User: The target is ribonuclease VapC from Candidatus Desantisbacteria, possibly just one domain of it, and the binder is a 92-residue minibinder.

Target sequence: MYLVDANVILRYLTEDDKKKADACEKLLERAVDGKEKLFISDMVIAEIIWVLEKIYKYEKDAIRFRIEKILNTPNLIFQNKNLLEESISLYEEANIDFIDAYHIILMRENNIEEIYSYDTDFDRVPQIKRKEP

Starting binder: MKKKDLKEFLELLKELFEIIMKAVKGEEKEKAAYQYYVLKKLTSDPDISLKLIKKILDYLKDETEKFKKKDKKVYKKGKKILKKMEKIVKKN

Modelled complex:
Amino acid sequence: MYLVDANVILRYLTEDDKKKADACEKLLERAVDGKEKLFISDMVIAEIIWVLEKIYKYEKDAIRFRIEKILNTPNLIFQNKNLLEESISLYEEANIDFIDAYHIILMRENNIEEIYSYDTDFDRVPQIKRKEP
Amino acid sequence: MKKKDLKEFLELLKELFEIIMKAVKGEEKEKAAYQYYVLKKLTSDPDISLKLIKKILDYLKDETEKFKKKDKKVYKKGKKILKKMEKIVKKN
Repeated sequence: MYLVDANVILRYLTEDDKKKADACEKLLERAVDGKEKLFISDMVIAEIIWVLEKIYKYEKDAIRFRIEKILNTPNLIFQNKNLLEESISLYEEANIDFIDAYHIILMRENNIEEIYSYDTDFDRVPQIKRKEP
Repeated sequence: MKKKDLKEFLELLKELFEIIMKAVKGEEKEKAAYQYYVLKKLTSDPDISLKLIKKILDYLKDETEKFKKKDKKVYKKGKKILKKMEKIVKKN
């Protein structure tokens, strides 16, 4: 089993470097065929989304489409697949930062309704109560 | 991109974020630290494409422009660094 870094997935998704994109595509094909087991962390997904949004200027719907394709690739193992699926949906639908979407979903899944945060943007999130220490 | 030029570009990137992080506080500083972290990882590939370097430079120009009315000192310093980065990119 191999951990996959964000830069590998990014070469595949953006195709900036044709040779590296082709190599990364072949890696993913080996995973689909069951010849490689690949692990992708939540942090790697968050990093990919940031780069696609800030550096490549992709719209959130285009980012969601690409991330959902990766999440649905056979034999890729995700740290928290369902959490990522719900988070990318909220990220696009609510037009919020992915990290905020991720934490909102994480709170919902764990029945956590209160957050200690200095970020007043959470005051606008339904069913979440913000407190300062 | 030539190895020497990439190293010079990365030093200028570090210098730019040091200036920004000294000028901002709280969440803005944490955001700037994360920006630098991700960009540093993205540029760690010694064979990074010139196309990606150009996209990074454009992003840095947009981020520096946010200081034009907010902090003229940071804006002026940032523009000087960006000009140096532009020259490196044009050489390649």

What does the site look like?

Expert: The target's helices present Trp50, Val51, Ile55 and Tyr56, a largely hydrophobic patch, with charged residues such as Asp5, Asp16, Lys20 and Glu47 also in the site. The binder meets it mainly through its second and third helices and the loop between them. All structures here are modelled, so every binding effect is a prediction, not a measurement.

User: Taking the starting binder as the baseline, does its Lys55→Val mutant lose affinity?

Expert: Yes, it is predicted to. Lys55, in helix 3, lies against target Tyr56, and valine touches both that ring and target Ile55. However, binder Tyr59 loses contact with target Trp50. New hydrogen bonds from the binder's loop apparently do not compensate, and the baseline stands.

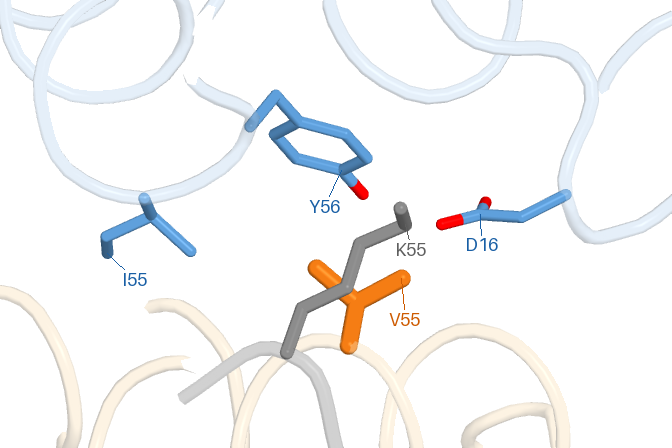
Lys55→Val beside target Asp16, Ile55 and Tyr56, with the old side chain gray, the new one orange and target residues blue. These views use one predicted model apiece and draw its polar contacts as dashes; the discussion ignores those that don't recur across predictions.

User: Is Leu39→Tyr an improvement on the baseline?

Expert: No, it is a large predicted step backward. Leu39, in helix 2, rests on target Ile55. With tyrosine, the binder has no reliable modelled placement. A bulky, rigid ring may not fit here, though that is only an inference.

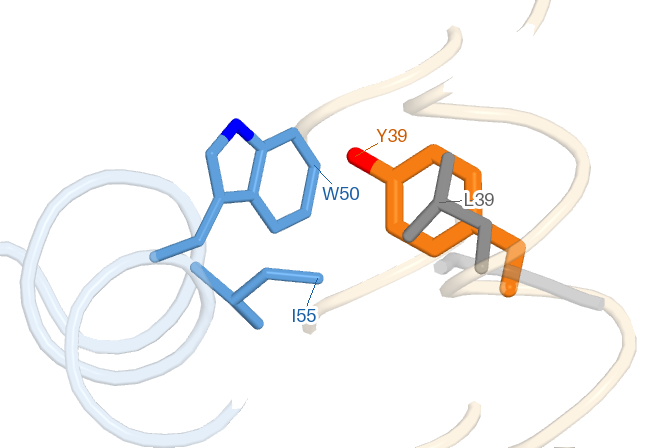
Leu39→Tyr with target Trp50 and Ile55.

User: Is Leu39→Met favourable for binding?

Expert: It is predicted to be neutral. Methionine keeps the contact with target Ile55 and also reaches Trp50, while the binder's loop rearranges its polar contacts. A flexible hydrophobic chain seems an adequate substitute, but leucine stays.

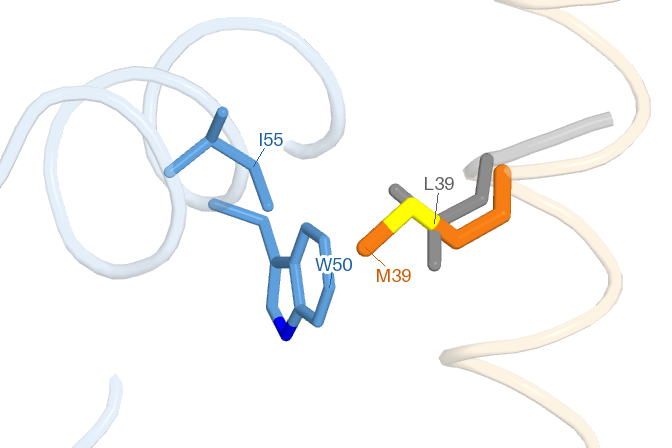
Leu39→Met with target Trp50 and Ile55.

User: Does combining Leu39→Ile, Leu52→Thr and Tyr59→Arg cost affinity?

Expert: Yes, the predicted loss is large. In the baseline, Leu39 meets target Ile55, Leu52 meets Tyr56, and Tyr59 lies across Trp50, Lys54 and Ile55. The mutant cannot be placed with confidence. Putting polar and charged groups against this hydrophobic patch may be the problem, but no single mutation can be blamed.

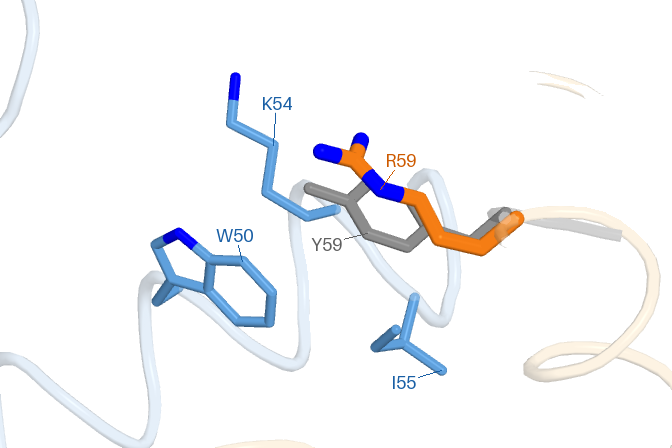
Tyr59→Arg with target Trp50, Lys54 and Ile55.

User: Do Glu27→Asp, Leu42→Ser and Leu52→Tyr together improve on the baseline?

Expert: No, they are a predicted step backward. Asp27, like the glutamate, puts negative charge near target Asp119. Tyr52 extends its packing from target Tyr56 to Val51 and Ile55, but Ser42 only grazes Val51, which leucine covered. Losing that cover could outweigh the ring's added reach, although the effects cannot be separated.

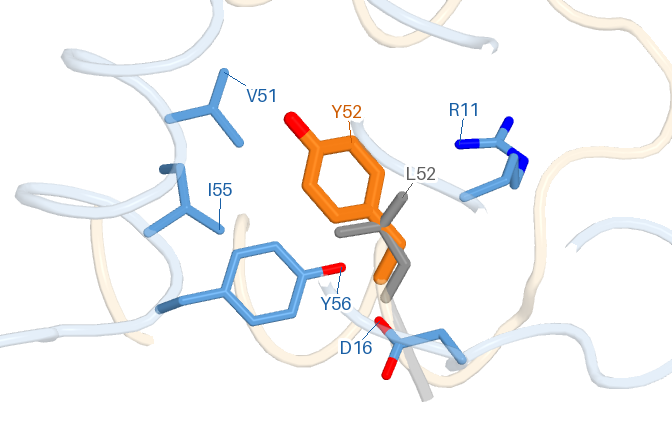
Leu52→Tyr with target Arg11, Asp16, Val51, Ile55 and Tyr56.

User: Is Lys55→Leu a favourable change?

Expert: Yes, it is predicted to be favourable, and it becomes the baseline. Leucine sits against target Tyr56 as lysine did, plausibly offering a better nonpolar surface, and it suits a helix better than valine. Elsewhere, binder Tyr37 gains a hydrogen bond to target Glu47. Binder Lys41 trades its salt bridge with target Asp5 for a backbone hydrogen bond to Asn7.

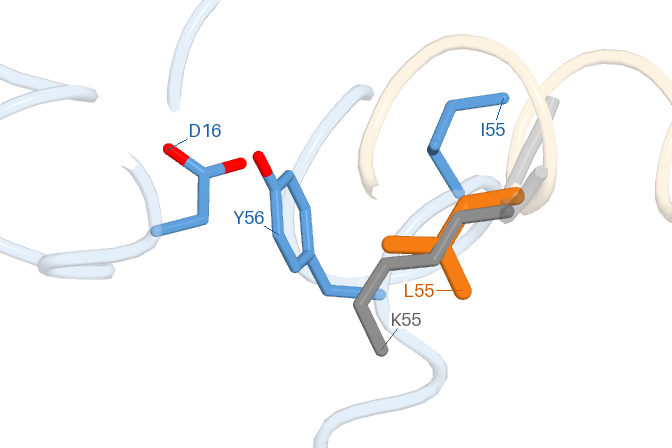
Lys55→Leu with target Asp16, Ile55 and Tyr56.

User: Does the Tyr59→Phe mutant lose affinity?

Expert: No, predicted affinity is preserved. Both rings in this helix 3 position lie against target Trp50, Lys54 and Ile55, suggesting that the hydroxyl adds little. With nothing gained, tyrosine stays.

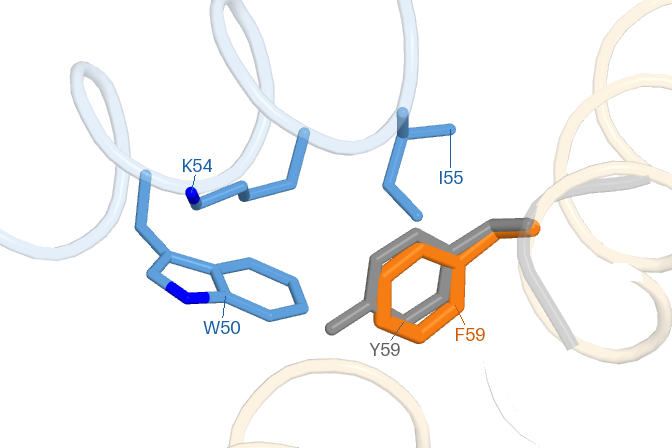
Tyr59→Phe with target Trp50, Lys54 and Ile55.

User: Is Gln35→Ala an improvement?

Expert: Yes, a predicted improvement, and it joins Leu55 in the baseline. This helix 2 position touches target Trp50 before and after, and binder Lys31 gains a salt bridge with target Asp97. A small, helix-favouring methyl group may settle against the tryptophan more easily than a long polar side chain.

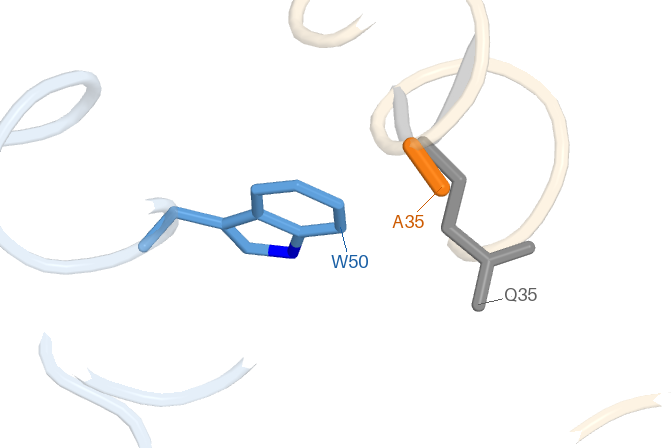
Gln35→Ala with target Trp50.

User: Is Tyr34→Phe favourable?

Expert: No, it is predicted to be strongly unfavourable. The ring, in helix 2, still meets target Trp50. Binder Tyr37 no longer leans on target Glu47, and binder Lys41 swaps its backbone bond to Asn7 for the Asp5 salt bridge. The hydroxyl may help position this helix, but the contacts do not explain so large a drop.

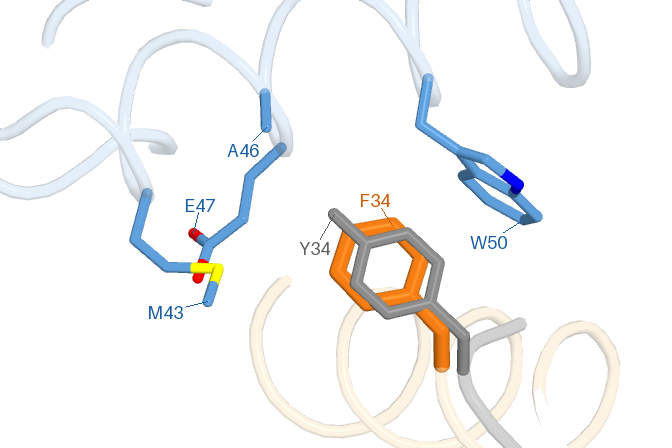
Tyr34→Phe with target Met43, Ala46, Glu47 and Trp50.

User: Does the Leu55→Trp mutant lose affinity?

Expert: Yes, a great deal in the prediction. Tryptophan adds target Ile55 to the Tyr56 contact, yet binder Tyr37 comes away from target Glu47, and binder Lys41 again switches from Asn7 to Asp5. The large ring may shift the whole binder. Valine also reached Ile55, so that extra touch seems no guide to success.

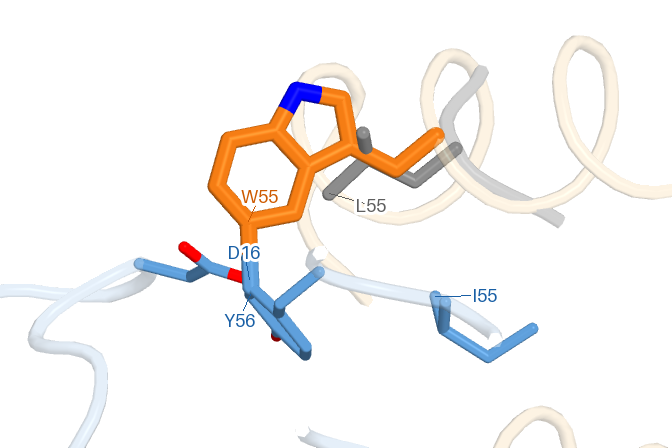
Leu55→Trp with target Asp16, Ile55 and Tyr56.

User: Is the combination of Tyr34→Phe, Lys51→Asn and Leu52→Ala better than the baseline?

Expert: No, it is predicted to be worse. Phe34 stays on target Trp50, and Asn51 adds a hydrogen bond to target Asp16, which lysine lay against. Ala52 only brushes target Tyr56, giving up leucine's packing, and binder Asp62 loses its salt bridge with target Lys57. The drop is smaller than with Tyr34→Phe alone, so the effects do not appear simply to add.

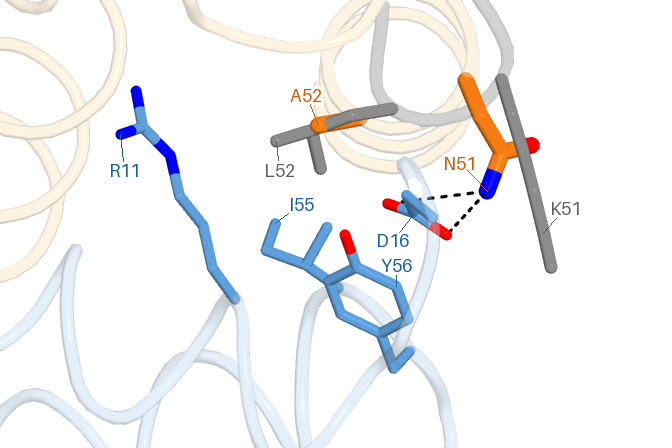
Leu52→Ala and Lys51→Asn with target Arg11, Asp16, Ile55 and Tyr56.

User: Is Lys51→Ser on its own favourable?

Expert: It is neutral in the prediction, so lysine stays. Lys51, in helix 3, rests against target Asp16, which serine scarcely reaches. That contact appears dispensable despite the complementary charges.

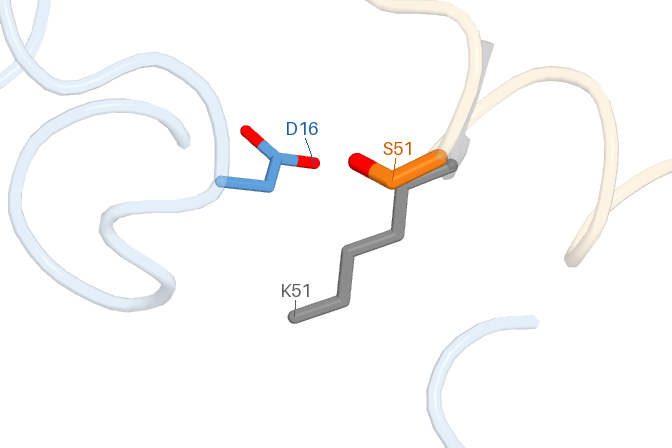
Lys51→Ser with target Asp16.

User: Does the mutant with Phe17→Lys, Ala33→Gln and Lys40→Glu lose affinity?

Expert: No, it gains predicted affinity and becomes the baseline. Position 17 in helix 1 and positions 33 and 40 in helix 2 make no lasting target contact, before or after. Binder Asp45 moves from target Lys20 to Asn7 and Arg11, binder Lys41 returns from Asn7 to Asp5, and binder Asp62 loses target Lys57. The effect is presumably indirect, perhaps through the binder's fold or charge distribution, and no one mutation can take the credit.

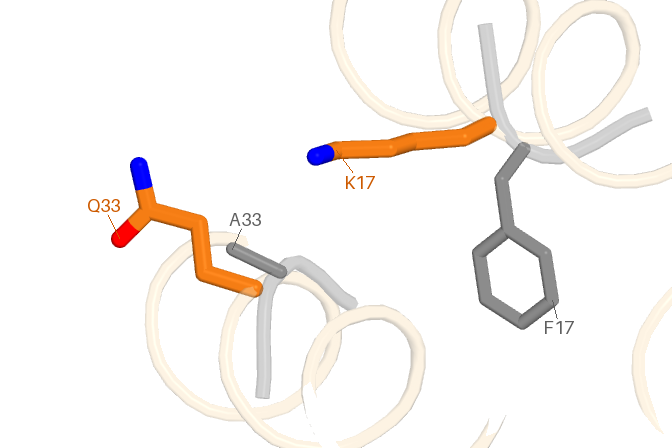
Phe17→Lys and Ala33→Gln, with no target residue near enough to draw.

User: Does Glu27→Ala improve on that baseline?

Expert: No, the two are predicted to be roughly equal. Glu27, in helix 2, touches target Asp119, bringing like charges together. Alanine removes both the repulsion and the contact, so either they offset each other or neither matters much.

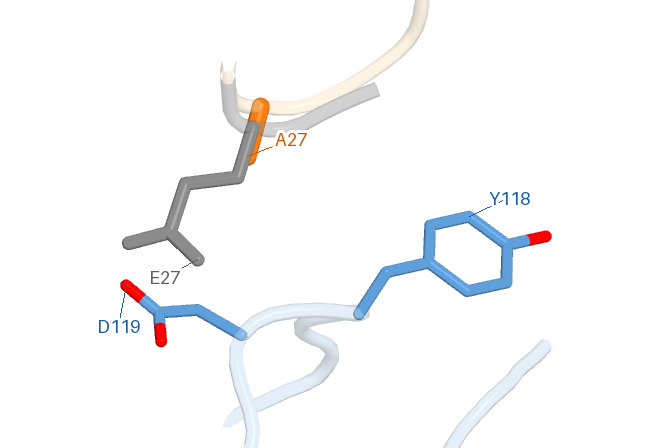
Glu27→Ala with target Tyr118 and Asp119.

User: Is Glu27→Asp alone favourable?

Expert: It is predicted to be neither favourable nor harmful. The shorter acid still touches target Asp119 with the same charge. This suggests that the earlier mutant containing it suffered from its changes at 42 or 52, although the baseline was different then.

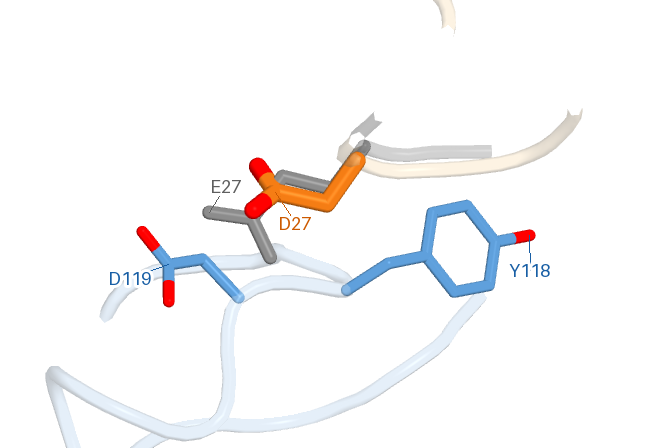
Glu27→Asp with target Tyr118 and Asp119.

User: Does the Glu27→Arg mutant lose affinity?

Expert: No, predicted affinity is preserved. Arginine replaces the repulsion with salt bridges to target Asp97, Asp100 and Asp119, yet brings no clear gain. The cost of stripping water from those charges may cancel their attraction. Glutamate stays.

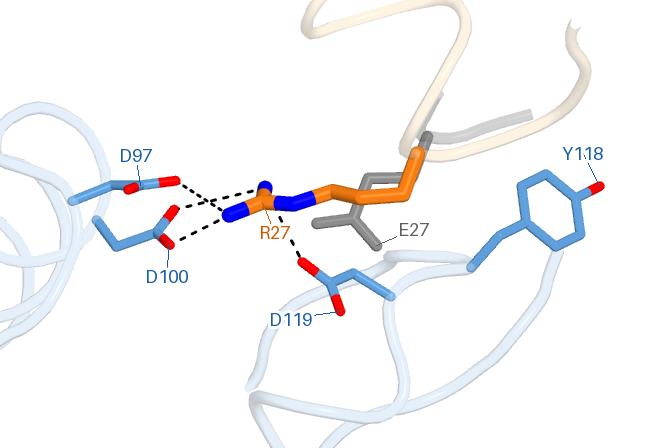
Glu27→Arg with target Asp97, Asp100, Tyr118 and Asp119.

User: Is Met21→Leu an improvement?

Expert: No, it is computed to be about equal, so methionine stays. Neither side chain at this helix 1 position holds a contact with the target, and exchanging similar hydrophobic residues probably changes little.

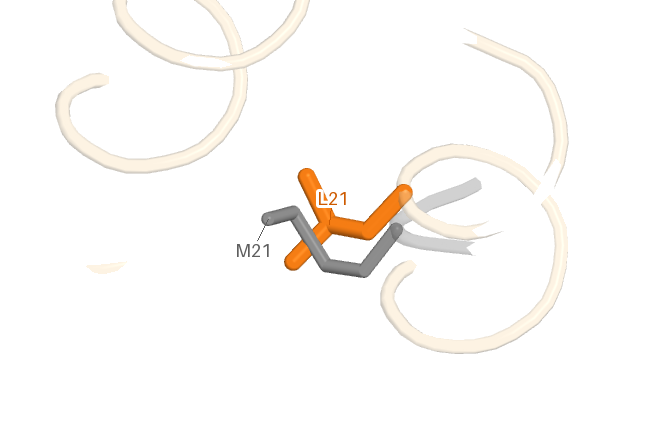
Met21→Leu, with no target residue close enough to show.

User: Which design is best overall?

Expert: The one carrying Phe17→Lys, Ala33→Gln, Gln35→Ala, Lys40→Glu and Lys55→Leu. It is predicted to bind far better than the starting binder, and its modelled interface is confident.

Final sequence: MKKKDLKEFLELLKELKEIIMKAVKGEEKEKAQYAYYVLEKLTSDPDISLKLIKLILDYLKDETEKFKKKDKKVYKKGKKILKKMEKIVKKN

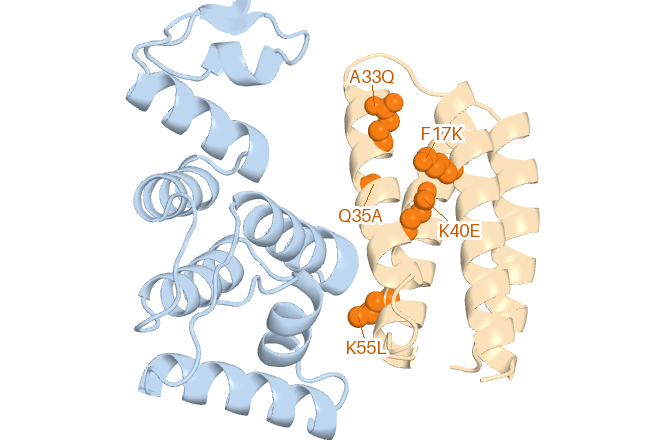
The final complex, with the target pale blue, the binder pale orange and the side chains that differ from the start as orange spheres.

User: What does this target want from a binder?

Expert: The predictions favour well-fitted cover over its hydrophobic patch. Binder Tyr34, Ala35, Val38, Leu39 and Tyr59 gather on target Trp50, while Leu42 covers Val51, and Leu52 and Leu55 meet Tyr56. They favour tyrosine at 34, a small residue at 35, leucine or methionine at 39, leucine at 55, and tyrosine or phenylalanine at 59. Keeping leucine at 42 and 52 looks prudent, though these changed only in combinations.

Around that patch, binder Tyr37 and Lys41 engage target Glu47, Lys31 pairs with Asp97, and the loop's Asp45 and Asp47 meet Arg11 and Lys20. None of these binder residues is tested directly. Positions 27 and 51 appear tolerant, and changes away from the interface can help.

The predictions argue against tyrosine at 39, valine or tryptophan at 55, removing the hydroxyl at 34, and making several hydrophobic contact residues polar at once. Extra contacts alone, even salt bridges, do not assure stronger predicted binding.